User: The target is a DUF6438 domain-containing protein from an Acidobacteriota bacterium.

Target sequence: MAEVKIEIKRDGSSTGCIGCTAEYSASIDGNGIVNYEGYSGIRLKGKHTFSISVEQVKDLISDFKKINFFALEDKYIDKKLPNGMTQFVDHAVKITTTLTVVNKTKSVFNFYGAPKELDQLQEKIHGIIIKLQQND

Starting nanobody, numbered sequentially: EVQLVESGGGLVQAGGSLRLSCAASGSLDLIYGMGWYRQAPGKQRVVVASIASYGNTGYSNSVKGRFTISRDNAKNTVYLQMNSLKPEDTAVYYCWLGYRSGDSYWGQGTQVTVSS

Co-folded model of the target and the binder:
Amino acid sequence: MAEVKIEIKRDGSSTGCIGCTAEYSASIDGNGIVNYEGYSGIRLKGKHTFSISVEQVKDLISDFKKINFFALEDKYIDKKLPNGMTQFVDHAVKITTTLTVVNKTKSVFNFYGAPKELDQLQEKIHGIIIKLQQND
Amino acid sequence: EVQLVESGGGLVQAGGSLRLSCAASGSLDLIYGMGWYRQAPGKQRVVVASIASYGNTGYSNSVKGRFTISRDNAKNTVYLQMNSLKPEDTAVYYCWLGYRSGDSYWGQGTQVTVSS
Repeated sequence: MAEVKIEIKRDGSSTGCIGCTAEYSASIDGNGIVNYEGYSGIRLKGKHTFSISVEQVKDLISDFKKINFFALEDKYIDKKLPNGMTQFVDHAVKITTTLTVVNKTKSVFNFYGAPKELDQLQEKIHGIIIKLQQND
Repeated sequence: EVQLVESGGGLVQAGGSLRLSCAASGSLDLIYGMGWYRQAPGKQRVVVASIASYGNTGYSNSVKGRFTISRDNAKNTVYLQMNSLKPEDTAVYYCWLGYRSGDSYWGQGTQVTVSS
């Protein structure tokens, strides 16, 4: 999986949930090397390096393809309702996901109103990161 | 669609204890947290306690040291153990559930009344 990079910046510091404040960044390359930095609201602080399998990386890339990640909006900050109105929230997790594949890079800011499939993929990645840092 | 069913409220004397329960059913995918808010007569609904999907807890300053939130993942139920209750804790207590999306839902509420 040469020339593949997945980057996550997760900021739960502005959520309405007092206990949901995990803030970190991570990158996963095509060889499964994970560069992690924990900032706050998470057990493991500071810079750490982990590893996941190439098969896990391939699975994640397949997930990005399934949701057509490169065709998503650059940002999701509100939700359009069927009645024509726009819904906003004051507090939600802010997640920036950047995917680089060969010579293409796409970055998506997700606060509110993204397709459920993006939310699911971001929580799958979050689950991987949580498991890695708990095994430290 | 999620449903939240609260129980455990009631009348108790100051200094007493109550344990609230909130059972969640339905669409439980992508929850980032559950918790409790309360609303006293004539006041706004305010946060009391919350528990994140990965176990972190949080409390408002007015209840720290007296209230404890916990979760039973097998039953999809959160609990609020309320000790050393004061008359100012009198309120309707609402179970709250927040999705990763930023959407949230509320239970119907359960009355807690603390007499002096």

Model: Every structure and binding outcome here comes from computation rather than experiment.

User: Is the G33F variant predicted to bind more strongly or weakly than the starting nanobody?

Model: Far more weakly. The binder's G33, in CDR1, lies just within reach of target C17 and C20. With phenylalanine there, no reliable complex emerges, perhaps because the ring has no room.

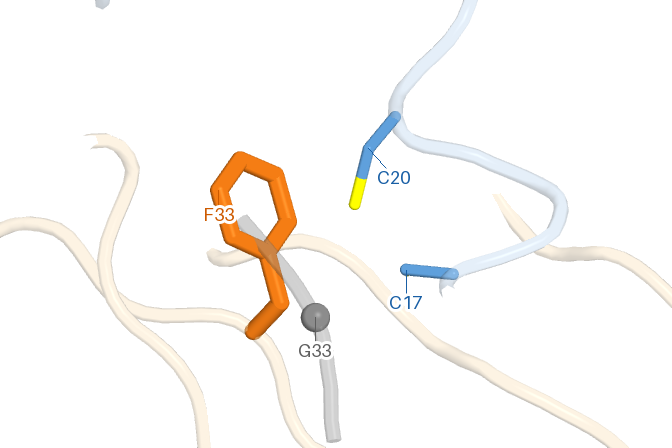
G33F beside target C17 and C20, with the old side chain gray, the new one orange and target residues blue. Dashes in these pictures mark polar contacts in a single prediction; some don't hold up in repeat predictions, and the text doesn't count them.

User: If G33M and G102R went in together, would the modelled complex be more or less stable?

Model: Far less stable. In CDR3, G102 originally skims target V89, A92 and Y112, but this design cannot be placed with confidence. Crowding at position 33 would fit, though neither mutation is isolated.

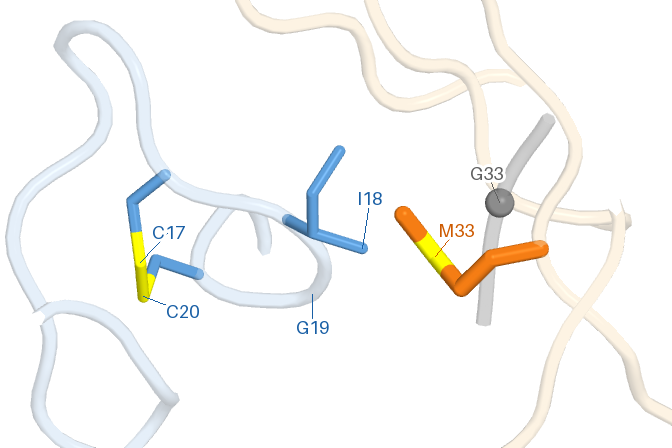
G33M near target C17, I18, G19 and C20.

User: I'm considering ordering S50I. Is binding expected to be better or worse?

Model: Much worse, so the starting nanobody remains the parent sequence. S50, in CDR2, hydrogen bonds to the backbone of target I18 and G19. Isoleucine's side chain cannot do that, which may explain why no convincing binding mode appears.

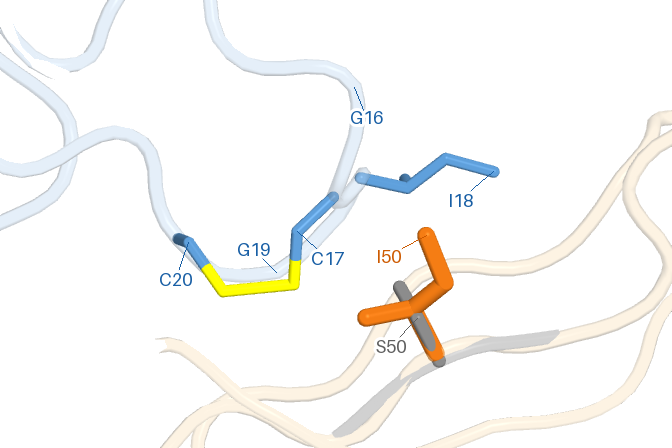
S50I, overlaid on the earlier design's pose, with target G16 through C20.

User: Is Y59S a stronger or weaker predicted binder?

Model: Stronger, and it becomes the parent sequence. Tyrosine and serine at this CDR2 position both only graze target I18, and the binder's N56 loses its hydrogen bond to the target's G41 backbone. The contacts don't explain the gain.

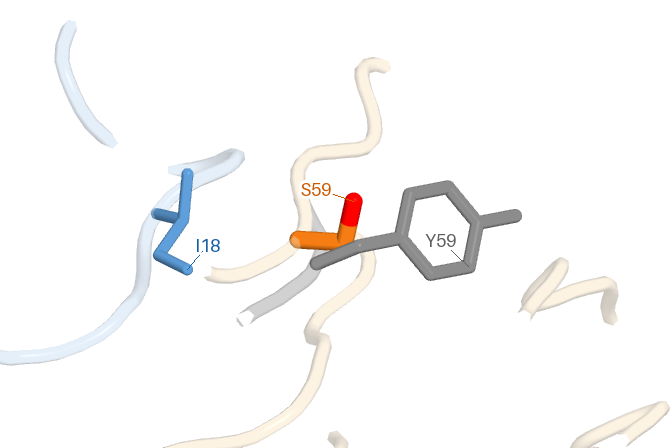
Y59S beside target I18.

User: Would S50D make the computed complex more or less stable?

Model: More stable, so it is carried forward. Aspartate keeps serine's contact with target C17 and its backbone hydrogen bonds to I18 and G19, while nestling against I18 too. A carboxylate plausibly suits this loop because it accepts hydrogen bonds from backbone NH groups. Nearby, the binder's Y54 gains contact and a backbone hydrogen bond with target A22, and N56 trades its G19 contact for the G41 bond.

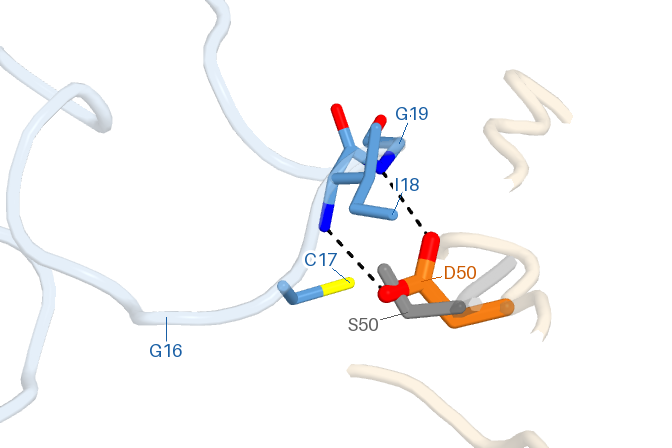
S50D with target G16, C17, I18 and G19.

User: Before I order N56E, does predicted binding improve or drop?

Model: It drops. N56, in CDR2, hydrogen bonds to the target's G41 backbone, whereas glutamate merely brushes G19 and Q134. The binder's Y54 also shifts from target A22 toward E123 and G127. A longer, charged side chain seems a poor fit here.

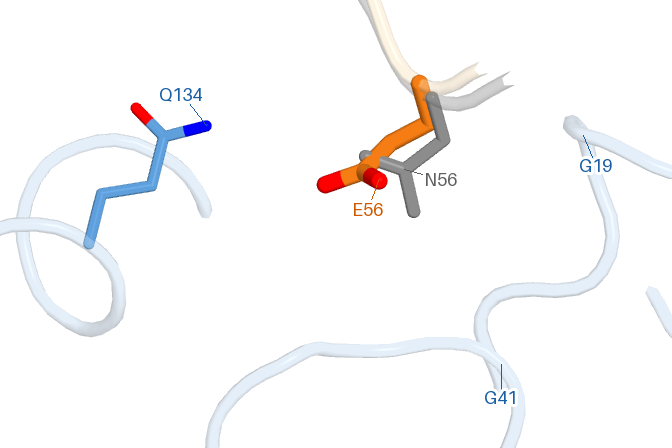
N56E with target G19, G41 and Q134.

User: Should Y54S be stronger or weaker than the parent sequence?

Model: The prediction is weaker. This CDR2 tyrosine lies against target A22 and the helix residues H126 and I130, and hydrogen bonds to the A22 backbone. Serine retains only I130, suggesting that the ring's reach matters. The binder's N56 also switches its backbone bond from target G41 to G19.

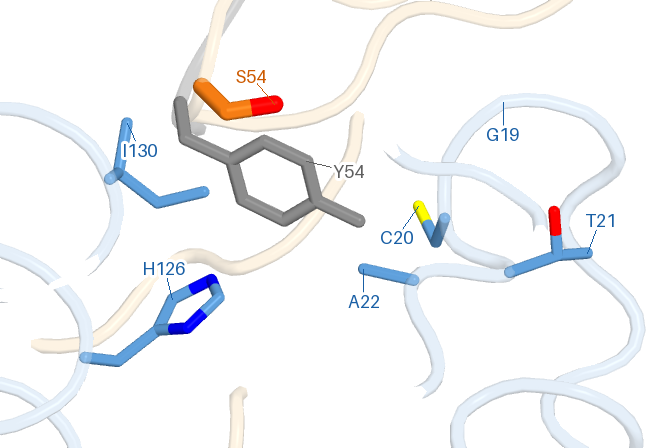
Y54S with target G19 through A22, H126 and I130.

User: With L30W, is the complex modelled as more or less stable?

Model: Far less stable. L30, in CDR1, rests on target helix residues K116, D119 and Q120. Tryptophan sits farther along, on Q120, E123 and K124. The binder also loses D29's salt bridge to target K116, Y32's contact with T15 and Y54's bond to A22. The bulky ring probably displaces the loop, and new backbone bonds from the binder's R100 don't compensate.

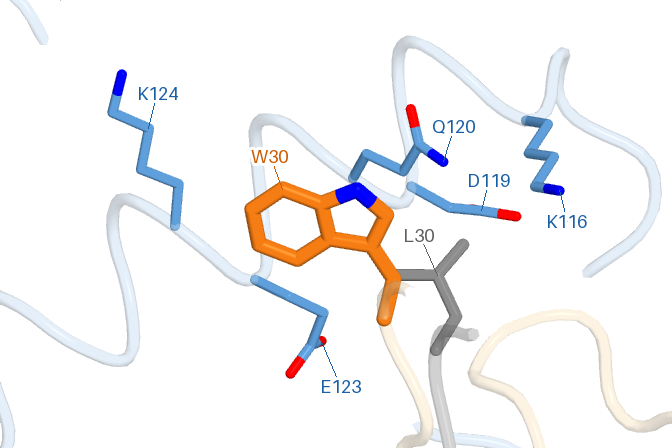
L30W against target K116, D119, Q120, E123 and K124.

User: If I ordered L30T with T57Y, should I expect better or worse binding?

Model: Expect much worse. Threonine at 30 keeps target D119 and Q120 but loses K116. Position 57, in CDR2, stays at the fringe of target G19 with either residue, while the binder's Y54 leaves A22. The loss can't be assigned to either mutation alone.

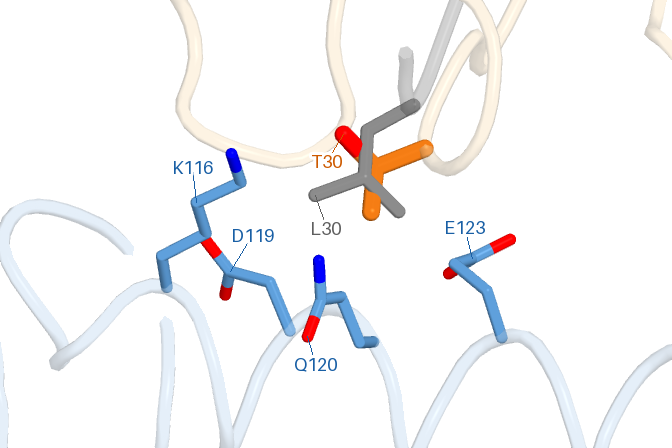
L30T with target K116, D119, Q120 and E123.

User: Does S101Q come out stronger or weaker?

Model: Weaker in the prediction. This CDR3 serine makes only glancing contact with target F111, Y112 and D119. Glutamine presses against Y112 and D119 and hydrogen bonds to D119 and the A114 backbone. However, the binder's D103 loses its hydrogen bond to target Y112, which may cost more than the additions return.

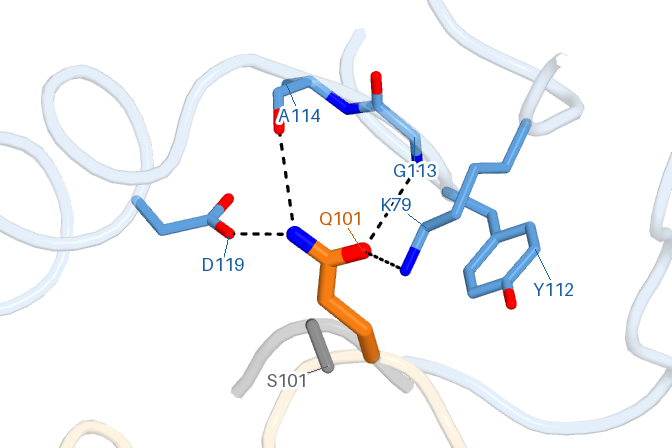
S101Q with target K79, Y112, G113, A114 and D119.

User: Would Y54L raise or lower the complex's predicted stability?

Model: Lower it. Like serine, leucine holds target I130 but gives up H126 and A22, and the binder's N56 loses its bond to target G41. Hydrophobicity alone apparently cannot replace tyrosine's long, flat side chain.

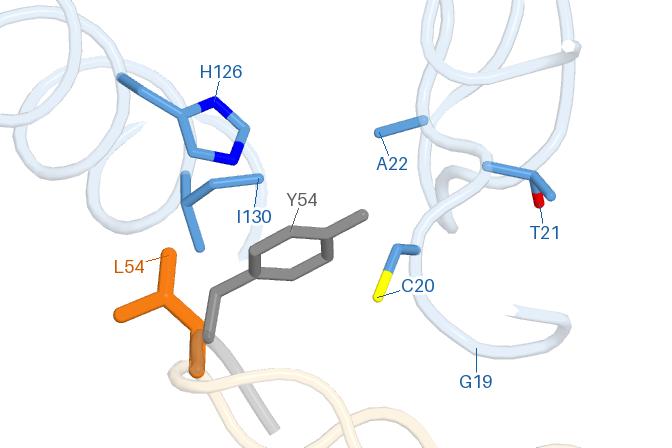
Y54L with target G19 through A22, H126 and I130.

User: I'm weighing an order for Y32L with R100V. Is computed binding better or worse?

Model: Better, and both mutations enter the parent sequence. In CDR1, leucine keeps tyrosine's contacts with target T15 and C20 but loses V93 and the C20 backbone bond. In CDR3, valine still touches target D119 and E123, without arginine's salt bridges to them, its Q122 hydrogen bond or its V93 and I95 contacts. The binder's Y54 also leaves target A22.

R100 sat near the target's R10, so relieving that repulsion may help, but neither mutation is tested alone.

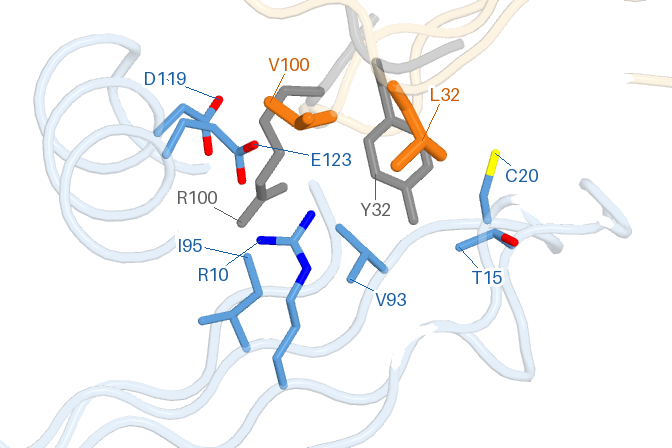
Y32L and R100V with target R10, T15, C20, V93, I95, D119 and E123.

User: Is L30V predicted to be stronger or weaker than this parent sequence?

Model: Neither, it is about on par, and L30 stays. Valine keeps target Q120 and E123 but no longer reaches K116 or D119. The binder's D29 goes from a salt bridge to simple contact with target K116, and V100 loses D119. These contacts appear dispensable in this design.

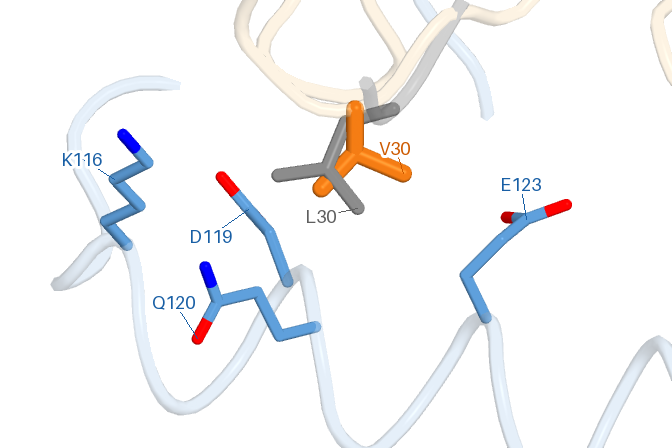
L30V with target K116, D119, Q120 and E123.

User: If N56F and G102R went in, would the modelled complex gain or lose stability?

Model: It would lose a great deal. Phenylalanine touches target G19 just as asparagine does. Arginine leans on target A92 and Y112, which glycine only skims, and the binder's L32 loses target T15. Both designs containing G102R fare badly, but each carries another mutation, so the cause is unresolved.

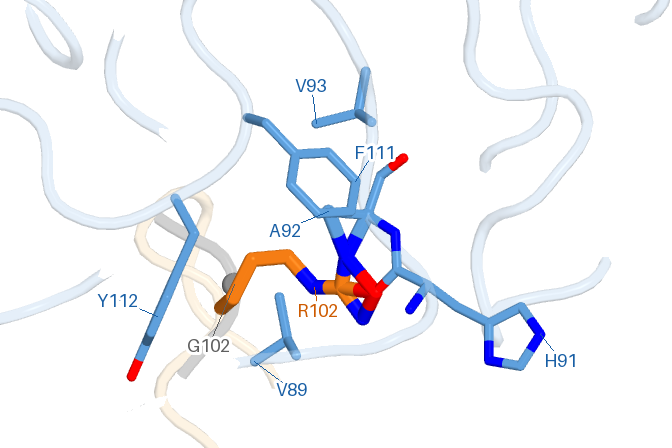
G102R with target V89, H91, A92, V93, F111 and Y112.

User: Would ordering S59L get me better or worse predicted binding?

Model: About the same, so serine stays. Both residues have only marginal contact with target I18. Position 59 seems to tolerate either, though the contacts still don't show why tyrosine does worse.

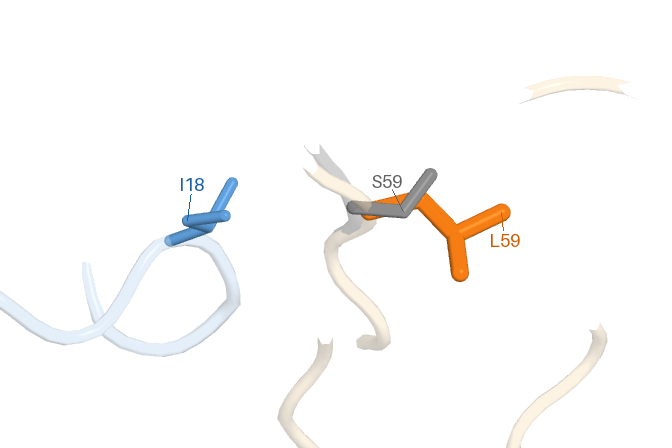
S59L beside target I18.

User: Is N56S expected to be a stronger or weaker binder?

Model: About equal, and the parent sequence keeps N56. Serine replaces asparagine's contact with target G19 by a hydrogen bond to its backbone. Either small, neutral polar residue appears to suit this spot.

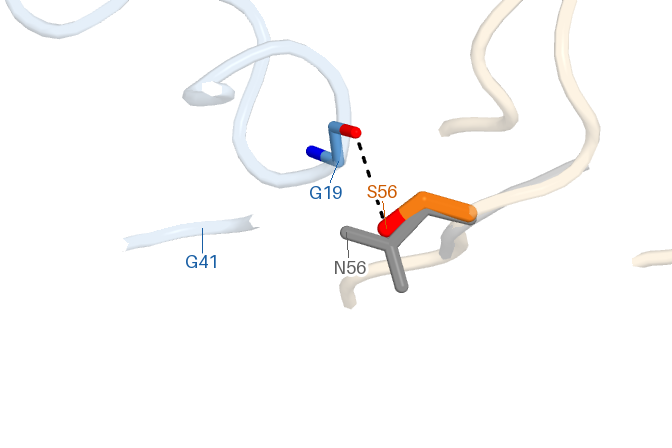
N56S with target G19 and G41.

User: Which design is best overall?

Model: The one carrying Y32L, S50D, Y59S and R100V. It is predicted to bind far better than the starting nanobody, with a confidently modelled interface.

Its sequence: EVQLVESGGGLVQAGGSLRLSCAASGSLDLILGMGWYRQAPGKQRVVVADIASYGNTGSSNSVKGRFTISRDNAKNTVYLQMNSLKPEDTAVYYCWLGYVSGDSYWGQGTQVTVSS

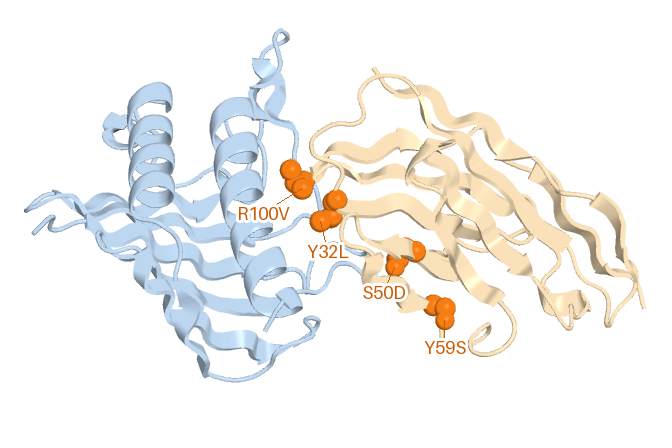
The whole final complex, with the target pale blue, the binder pale orange and side chains that differ from the start as orange spheres.

User: What does this target want from a binder?

Model: The predictions favor a close fit around the target's T15 to C20 loop. Binder D50 supplies a short polar side chain that bonds to its backbone, as does framework Y37, while L32, V47, A52 and W96 surround it with hydrophobic surface. Position 56 suits asparagine or serine, and 59 serine or leucine.

Along the target's helical face, the predictions favor binder Y54 across H126 and I130, and a medium-sized aliphatic residue at 30 against Q120 and E123. Binder V100 meets target D119 and E123, though its benefit is seen only together with L32. Binder D29 and D103 form salt bridges with target K116 and K79, and D103 also bonds to Y112.

The predictions argue against bulk at binder position 33, tryptophan at 30, isoleucine at 50, serine or leucine at 54, glutamate at 56 and glutamine at 101. G102R and the L30T and T57Y pair also warrant caution. Extra contacts alone don't make a design better here, especially when they disturb existing ones.